# A minibinder against DNA polymerase III subunit chi

A phenylalanine on a surface loop marked the middle of the site on DNA polymerase III subunit chi from Methylophilaceae. A helix bearing a tryptophan lay on one side of it, and a nonpolar patch with acidic edges on the other. All structures and outcomes here are model predictions, and none has been checked by experiment.

Target sequence: MTRIEFFFNVSDKLQHALQLSAKALGKRRKLLIYAQSAAEAQRFQHLLWTQDAVSFHANCSSDDALAAETPLVVMWQEGALPHDDILVNLQAEQPLWFSRFTRLIEIVGVDEADKAAARQRYRFYRDRGYEIRSFDANGGALV

Starting binder, 86 residues: MSDREVDRELERLSRDLFRARSENEFGRAYLELYVFANRHADQVPDEFRRFFDYVSRVAGRYIRSGDGNFGRYIRDGNSRYARFAR

Folding the sequences together gives this model.
Amino acid sequence: MTRIEFFFNVSDKLQHALQLSAKALGKRRKLLIYAQSAAEAQRFQHLLWTQDAVSFHANCSSDDALAAETPLVVMWQEGALPHDDILVNLQAEQPLWFSRFTRLIEIVGVDEADKAAARQRYRFYRDRGYEIRSFDANGGALV
Amino acid sequence: MSDREVDRELERLSRDLFRARSENEFGRAYLELYVFANRHADQVPDEFRRFFDYVSRVAGRYIRSGDGNFGRYIRDGNSRYARFAR
């Protein structure tokens, strides 16, 4: 059953997604980043390639022939799912196929519209009996 | 694949990396090399592993530099690995 983690109070969602990705890749996990658009996906890939003193990480789009063998995959529209490990959702609505993944990461920004959308996703998961863990992006667990 | 065939393919894929002239071309060449090396992990020479680790550490600086010629960047930064840039 998918384990769901919410990160709250995130001032920069893409930077937070990048930090989570680096940690998970360091543990040899596989990630699918579900971006809101092709532009956001490209911006995330550029940040991944240009962020500082850490290591460069192999990545591609979800429709790439090598996607299944690529540890970090970026997707911005529904299609084939090359992995089933970690899903990072950057969309406003829950992806209905999230249950195929071992873990779902939800990121909640600081503006009111983003918080309102996140409350709807949280309720959706809670009402369906999913285990939810909540974290402050700047600290420990929120419950 | 034999060890010799793996070595030849690693060299071929590395040349694509050094011929890359954009961040998209670099990212693609890197991915192909990464996947091949993982498929044949038990046959990858230690020197190549050190080279690939070096590439991984400097790739961000290279892309930010705007150089557009990774082969020159490697040769200027560490001549030990220049042989992979042919």

Binder helix 2 ran across the site from target H46 and W49 to target E69, while helix 3 met target W49, T50 and F56. Each mutant was made from the running best and compared with it. Residues belong to the binder unless marked as the target's.

## Helix 2 and the nonpolar patch

The first mutant carried L31S, replacing a leucine that rested against target C60, L66 and T70. Predicted affinity was far lower. The serine hydrogen-bonded to the backbone of target N59 but gave up the leucine's packing, and a small polar group was probably a poor substitute on this surface.

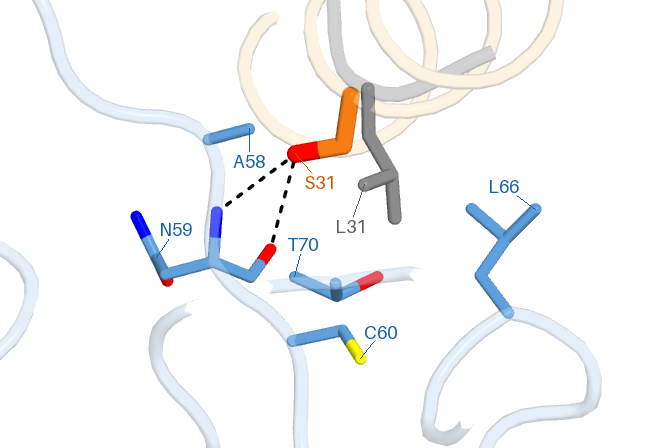
L31S beside target C60, L66 and T70, with the old side chain gray, the new one orange and target residues blue. Only one of the repeated predictions is pictured each time, with dashes for its possible hydrogen bonds; some don't hold up in repeat predictions, and the text doesn't count them.

E23K and L31A came together, changing the same leucine and a glutamate that hydrogen-bonded to target H46 and lay against H46 and W49. The pair was predicted to impair binding severely. No reliable pose emerged, so the charge reversal and the shortened side chain could not be judged separately.

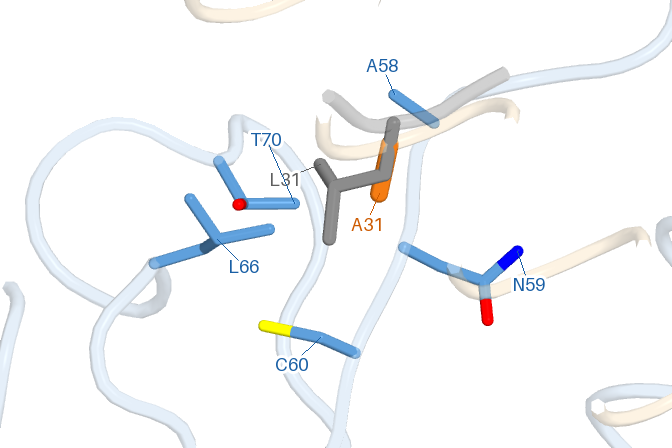
L31A with target A58, N59, C60, L66 and T70.

## Helix 3 along the target helix and loop

S56Y altered a residue whose backbone hydrogen-bonded to the backbone of target F56. This mutant scored below the running best, still the starting design. The tyrosine lay against target S55 and F56, but the backbone bond disappeared, as did the bond from Y30 to the target F56 backbone. The ring may have been too bulky for a close approach of the chains.

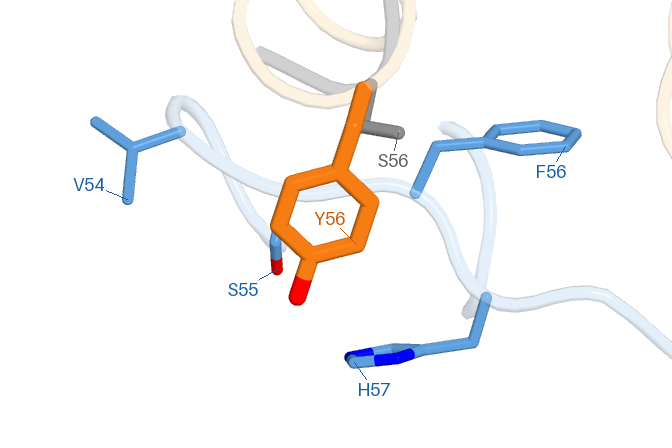
S56Y next to target V54, S55, F56 and H57.

G60S and I63N changed a glycine that grazed target W49 and an isoleucine that contacted target W49, T50 and F56. The mutant was predicted to bind better and became the running best. S60 now sat against target T50, while N63 kept only target W49. F26 gained contact with that tryptophan, Y30 lost its hydrogen bond, and R64 left target T50 for a salt bridge with target D52. Serine may have filled a gap and steadied the helix, but neither mutation was tested alone.

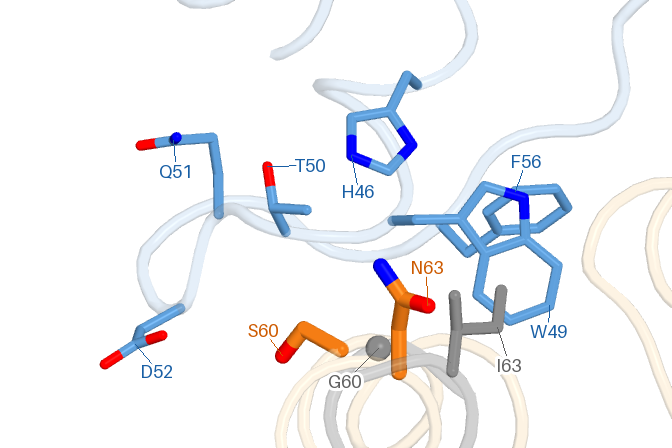
G60S and I63N near target W49, T50, D52 and F56.

## The aromatic residues of helix 2

Y34F and R64N were tried next, changing a tyrosine that lay on target A58 and P71 and the arginine paired with target D52. Predicted affinity was about the same, and the running best was retained. F34 kept the ring's contacts, while N64 only brushed target D52. Neither the hydroxyl nor the salt bridge seemed essential here, although opposing effects could have cancelled.

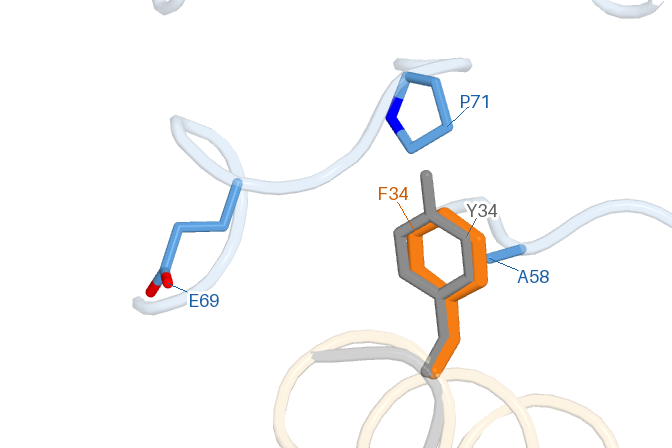
Y34F with target A58, E69 and P71.

Y34W and R64Y put larger rings at those same positions, facing target A58 and P71 and target D52, respectively. The combination was computed to be unfavorable. W34 found no new partners, and Y64 traded the salt bridge for contact with target W49, which N63 lost. Y30 and S60 gained hydrogen bonds to the target backbone at F56 and Q51. Either ring might have fitted awkwardly, but the contacts did not settle the cause.

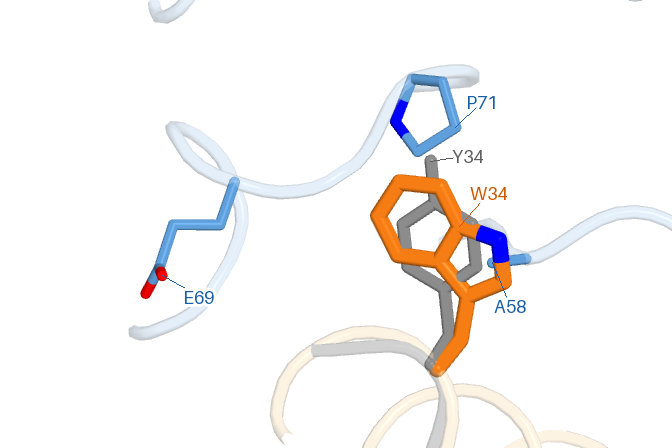
Y34W with target A58, E69 and P71.

Y30F removed the hydroxyl from a ring lying against target F56, H57 and A58. It scored level with the running best and was not kept. Phenylalanine made the same contacts, and since the tyrosine had no hydrogen bond to the target in this background, there was probably little to lose.

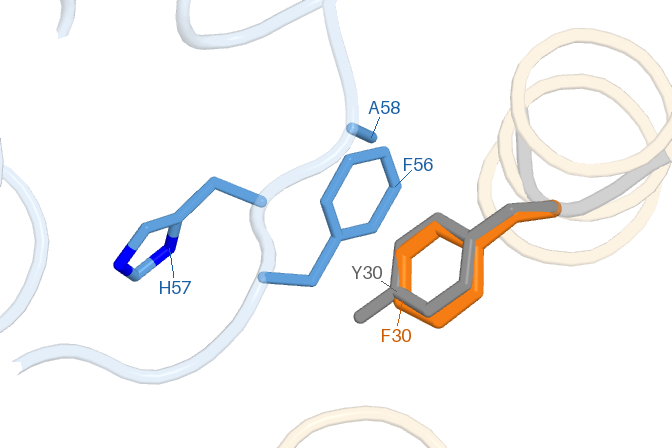
Y30F against target F56, H57 and A58.

## Helix 4, behind the interface

G71A replaced a glycine with no stable target contact. It was predicted to improve binding and joined G60S and I63N in the running best. The alanine had no stable contact either, but the interface shifted. N24 took the place of F26 against target W49, Y30 regained its bond to the target F56 backbone, and N63 exchanged packing on target W49 for a hydrogen bond to its backbone. Alanine favors helices more than glycine does, so a firmer binder fold was a plausible explanation.

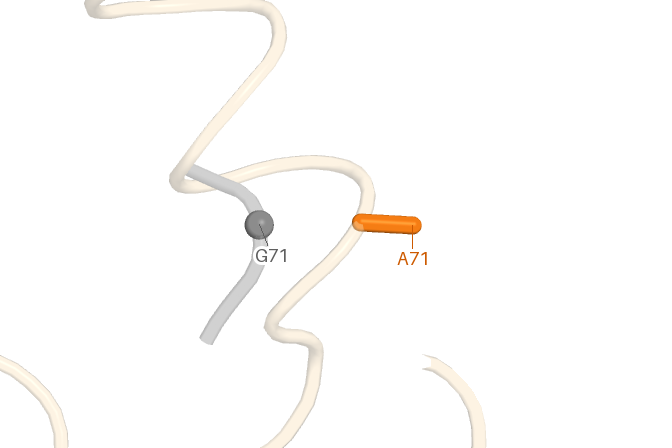
G71A, with no target residue near enough to be drawn.

## The central contacts of helices 2 and 3

L31F introduced an aromatic ring where leucine met target C60, L66 and T70. The mutant scored far below the running best and had no dependable pose. Taken with the serine result, this suggested that the patch selected for shape as well as nonpolar character.

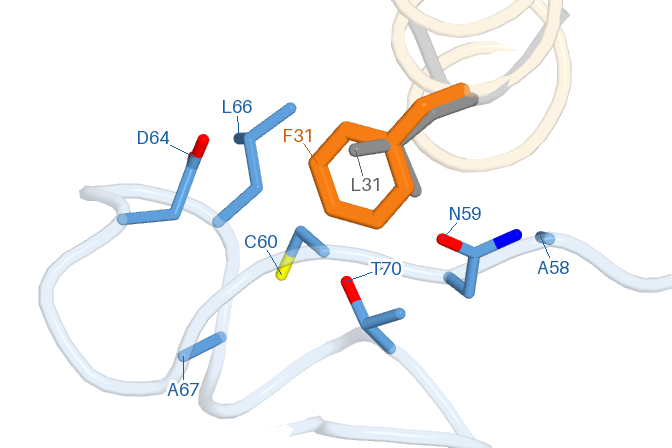
L31F laid onto the earlier design's pose, with target C60, D64, L66 and T70.

Y30K and L31M replaced that leucine and the neighboring tyrosine, which contacted target F56 and A58 and bonded to the F56 backbone. Predicted affinity fell sharply. The model again could not place the binder with confidence. Losing both a ring and a branched side chain may have removed too much fitted surface, though methionine was never assessed alone.

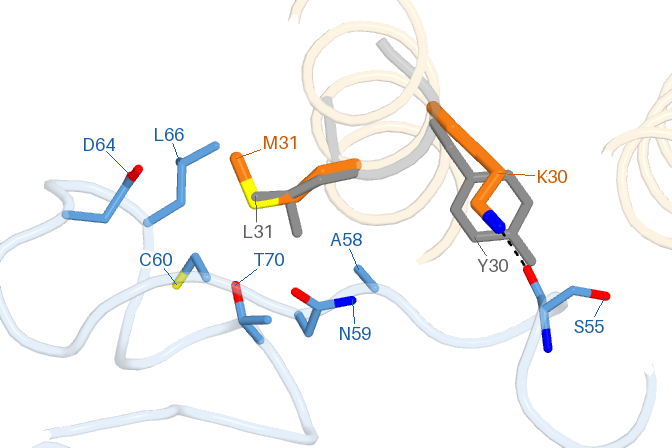
Y30K and L31M near target S55, A58, C60, L66 and T70.

A59S added a hydroxyl to the alanine touching target F56. This was predicted to impair binding. The serine only skimmed target W49 and F56. N24 left target W49 as F26 and N63 moved against it, and Y30 picked up target H57. A polar group was probably unwelcome so close to the aromatic rings.

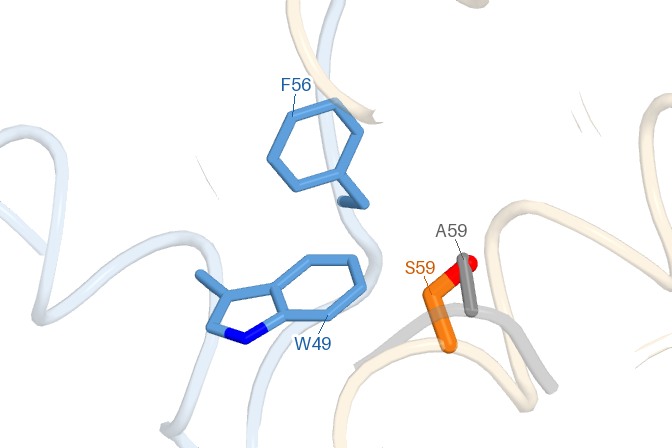
A59S with target W49 and F56.

Y30F was then paired with V35T. The tyrosine contacted target F56 and A58, now with its backbone hydrogen bond in place, and the valine touched target L66 and E69. The mutant was predicted to bind worse. F30 added target H57 but could not make the bond, and T35 lost target L66. The bonds from N63 and R64 to the backbone of target W49 and T50 also went, although N63 bonded to W49 in another way. Either the missing hydroxyl or the more polar residue at 35 could have been responsible.

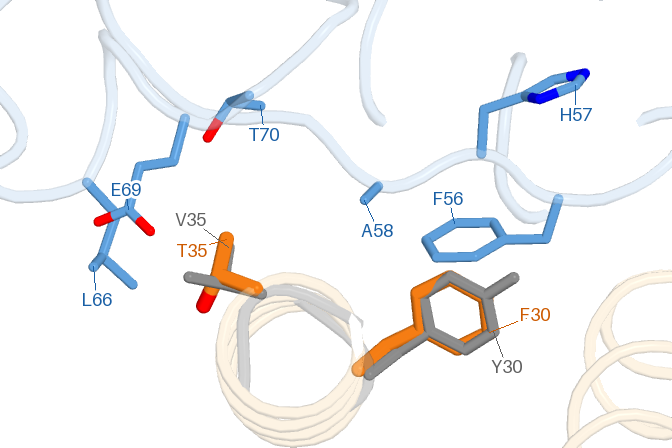
Y30F and V35T with target F56, H57, A58, L66 and E69.

Y34F returned on its own, at the ring lying on target A58 and P71. It scored below the running best. The local contacts were unchanged and did not explain the result. Farther away, F26 replaced N24 on target W49, and N63 shifted from the backbone to the side chain of that tryptophan. The earlier neutral outcome had included R64N and lacked G71A, so the effect appeared to depend on context.

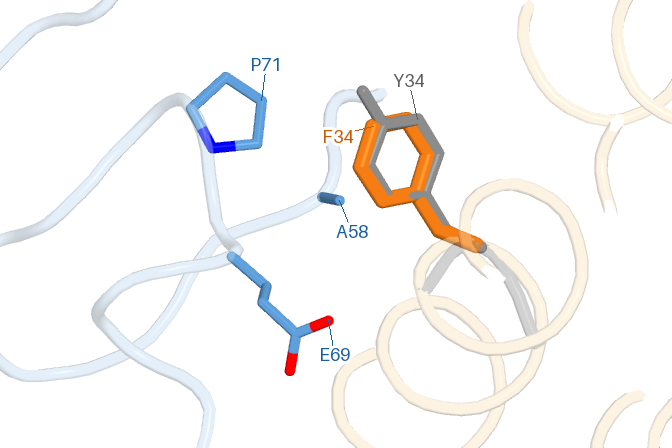
Y34F, tried alone, with target A58, E69 and P71.

## The flanks and the face toward target W49 and F56

R39M and N63L replaced an arginine salt-bridged to target E69 and the asparagine bonded to the target W49 backbone. Predicted affinity was lower. M39 had no lasting contact, L63 settled against target W49 and F56, and S60 gained a bond to the target W49 backbone. The added nonpolar contact apparently did not make up for the lost polar interactions, whose separate worth remained unknown.

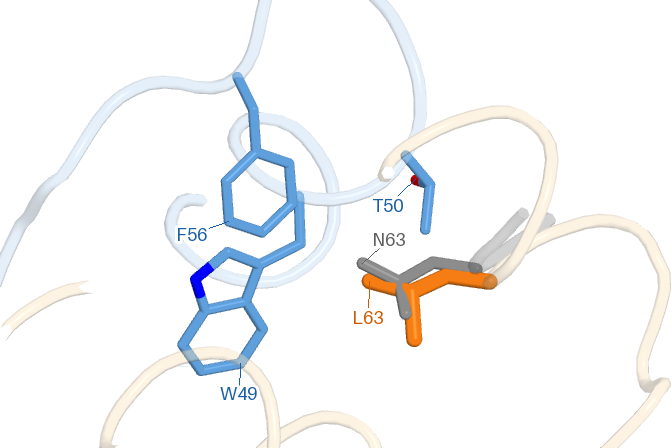
N63L with target W49, T50 and F56.

Y30F and A59D changed two neighbors of target F56: the tyrosine bonded to its backbone and the alanine resting against it. The pair was computed to be strongly unfavorable. F30 kept its packing without the bond, while D59 made no stable contact. S56 and R64 lost their bonds to the target backbone, and F26 and F70 replaced N24 at target W49. A charge beside a nonpolar ring was the likelier culprit, although this mutant did not isolate it.

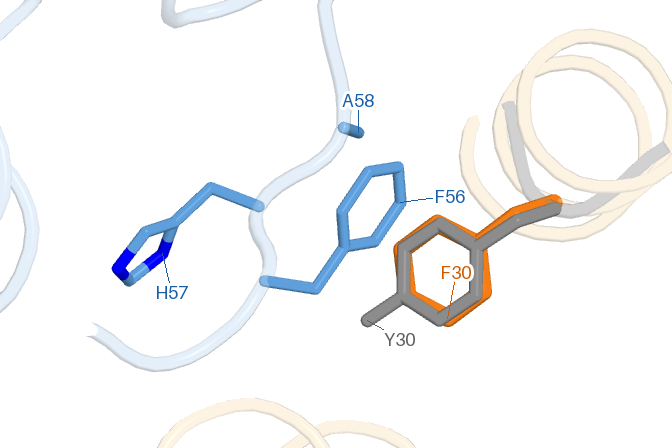
Y30F with target F56, H57 and A58.

R57M and A59M altered an arginine that just reached target V54 and, again, the alanine on target F56. The mutant was predicted to bind much worse. M57 had no steady partner. M59 touched target W49 and F56, but S60 and R64 both lost hold of target T50, and F26 replaced N24 on target W49. The longer side chain at 59 may have wedged helix 3 away, with an unknown contribution from R57M.

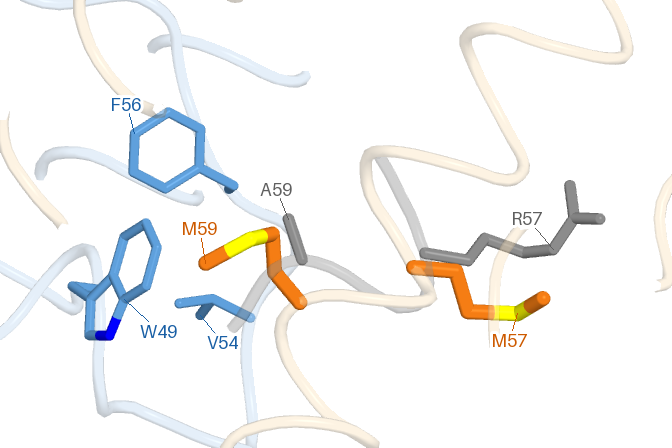
R57M and A59M with target W49, V54 and F56.

E23D and G27A shortened the glutamate that engaged target H46 and W49 and enlarged a glycine lightly touching target W49 and F56. This mutant scored below the running best. D23 lay against target W49 and hydrogen-bonded to it but no longer reached target H46, while A27 only grazed target F56. N24 left the tryptophan, and N63 lost its backbone bond. Shorter reach at 23 or crowding at 27 could each have contributed.

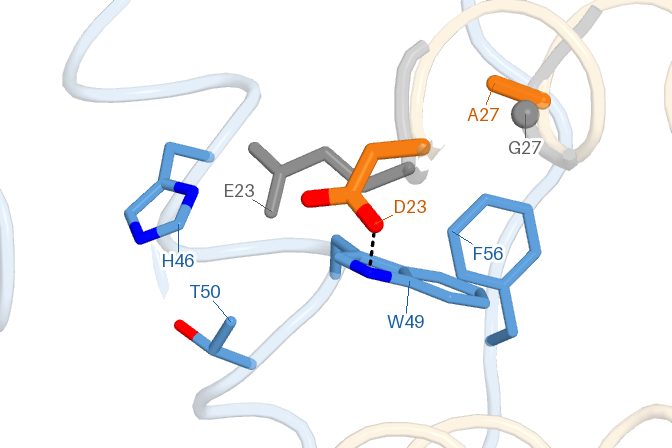
E23D and G27A with target H46, W49, T50 and F56.

## What the target wants from a binder

The best design carried G60S, I63N and G71A. It was predicted to bind far better than the start, with a confidently modelled interface.

Final sequence: MSDREVDRELERLSRDLFRARSENEFGRAYLELYVFANRHADQVPDEFRRFFDYVSRVASRYNRSGDGNFARYIRDGNSRYARFAR

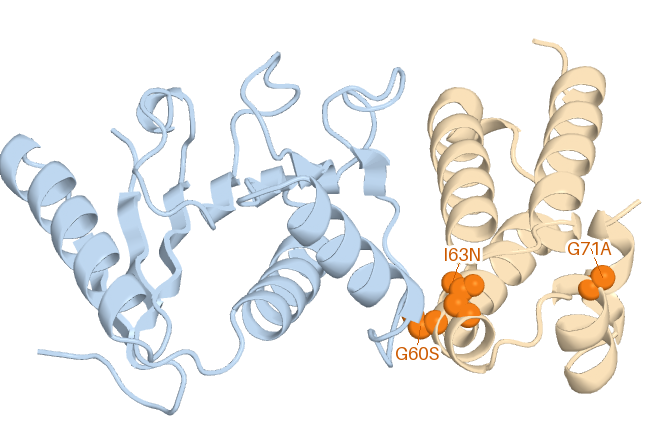
The whole final complex, with the target pale blue, the binder pale orange and side chains that differ from the start as orange spheres.

The predictions favored a closely fitted nonpolar center: leucine at 31 against target C60, L66 and T70, valine at 35 beside target L66, and alanine at 59 against target F56. Aromatic rings at 26, 30 and 34 covered target F56, A58 and P71. Tyrosine was the safer choice at 30 and 34, although phenylalanine was tolerated in an earlier background.

Around that center, the favored design used small or polar residues. S56, S60, N63 and R64 bonded to the target backbone at F56, D52, W49 and T50, respectively. E23 reached target H46, N24 lay on target W49, and R28 and R39 paired with target D64 and E69, though none of these flanking residues was tested alone. Away from the interface, alanine was preferred to glycine at 71.

The predictions argued against replacing L31, adding bulk at 56, and putting polar, charged or long side chains at 59. New contacts were no guarantee of higher predicted affinity, particularly when existing bonds to the target backbone were lost.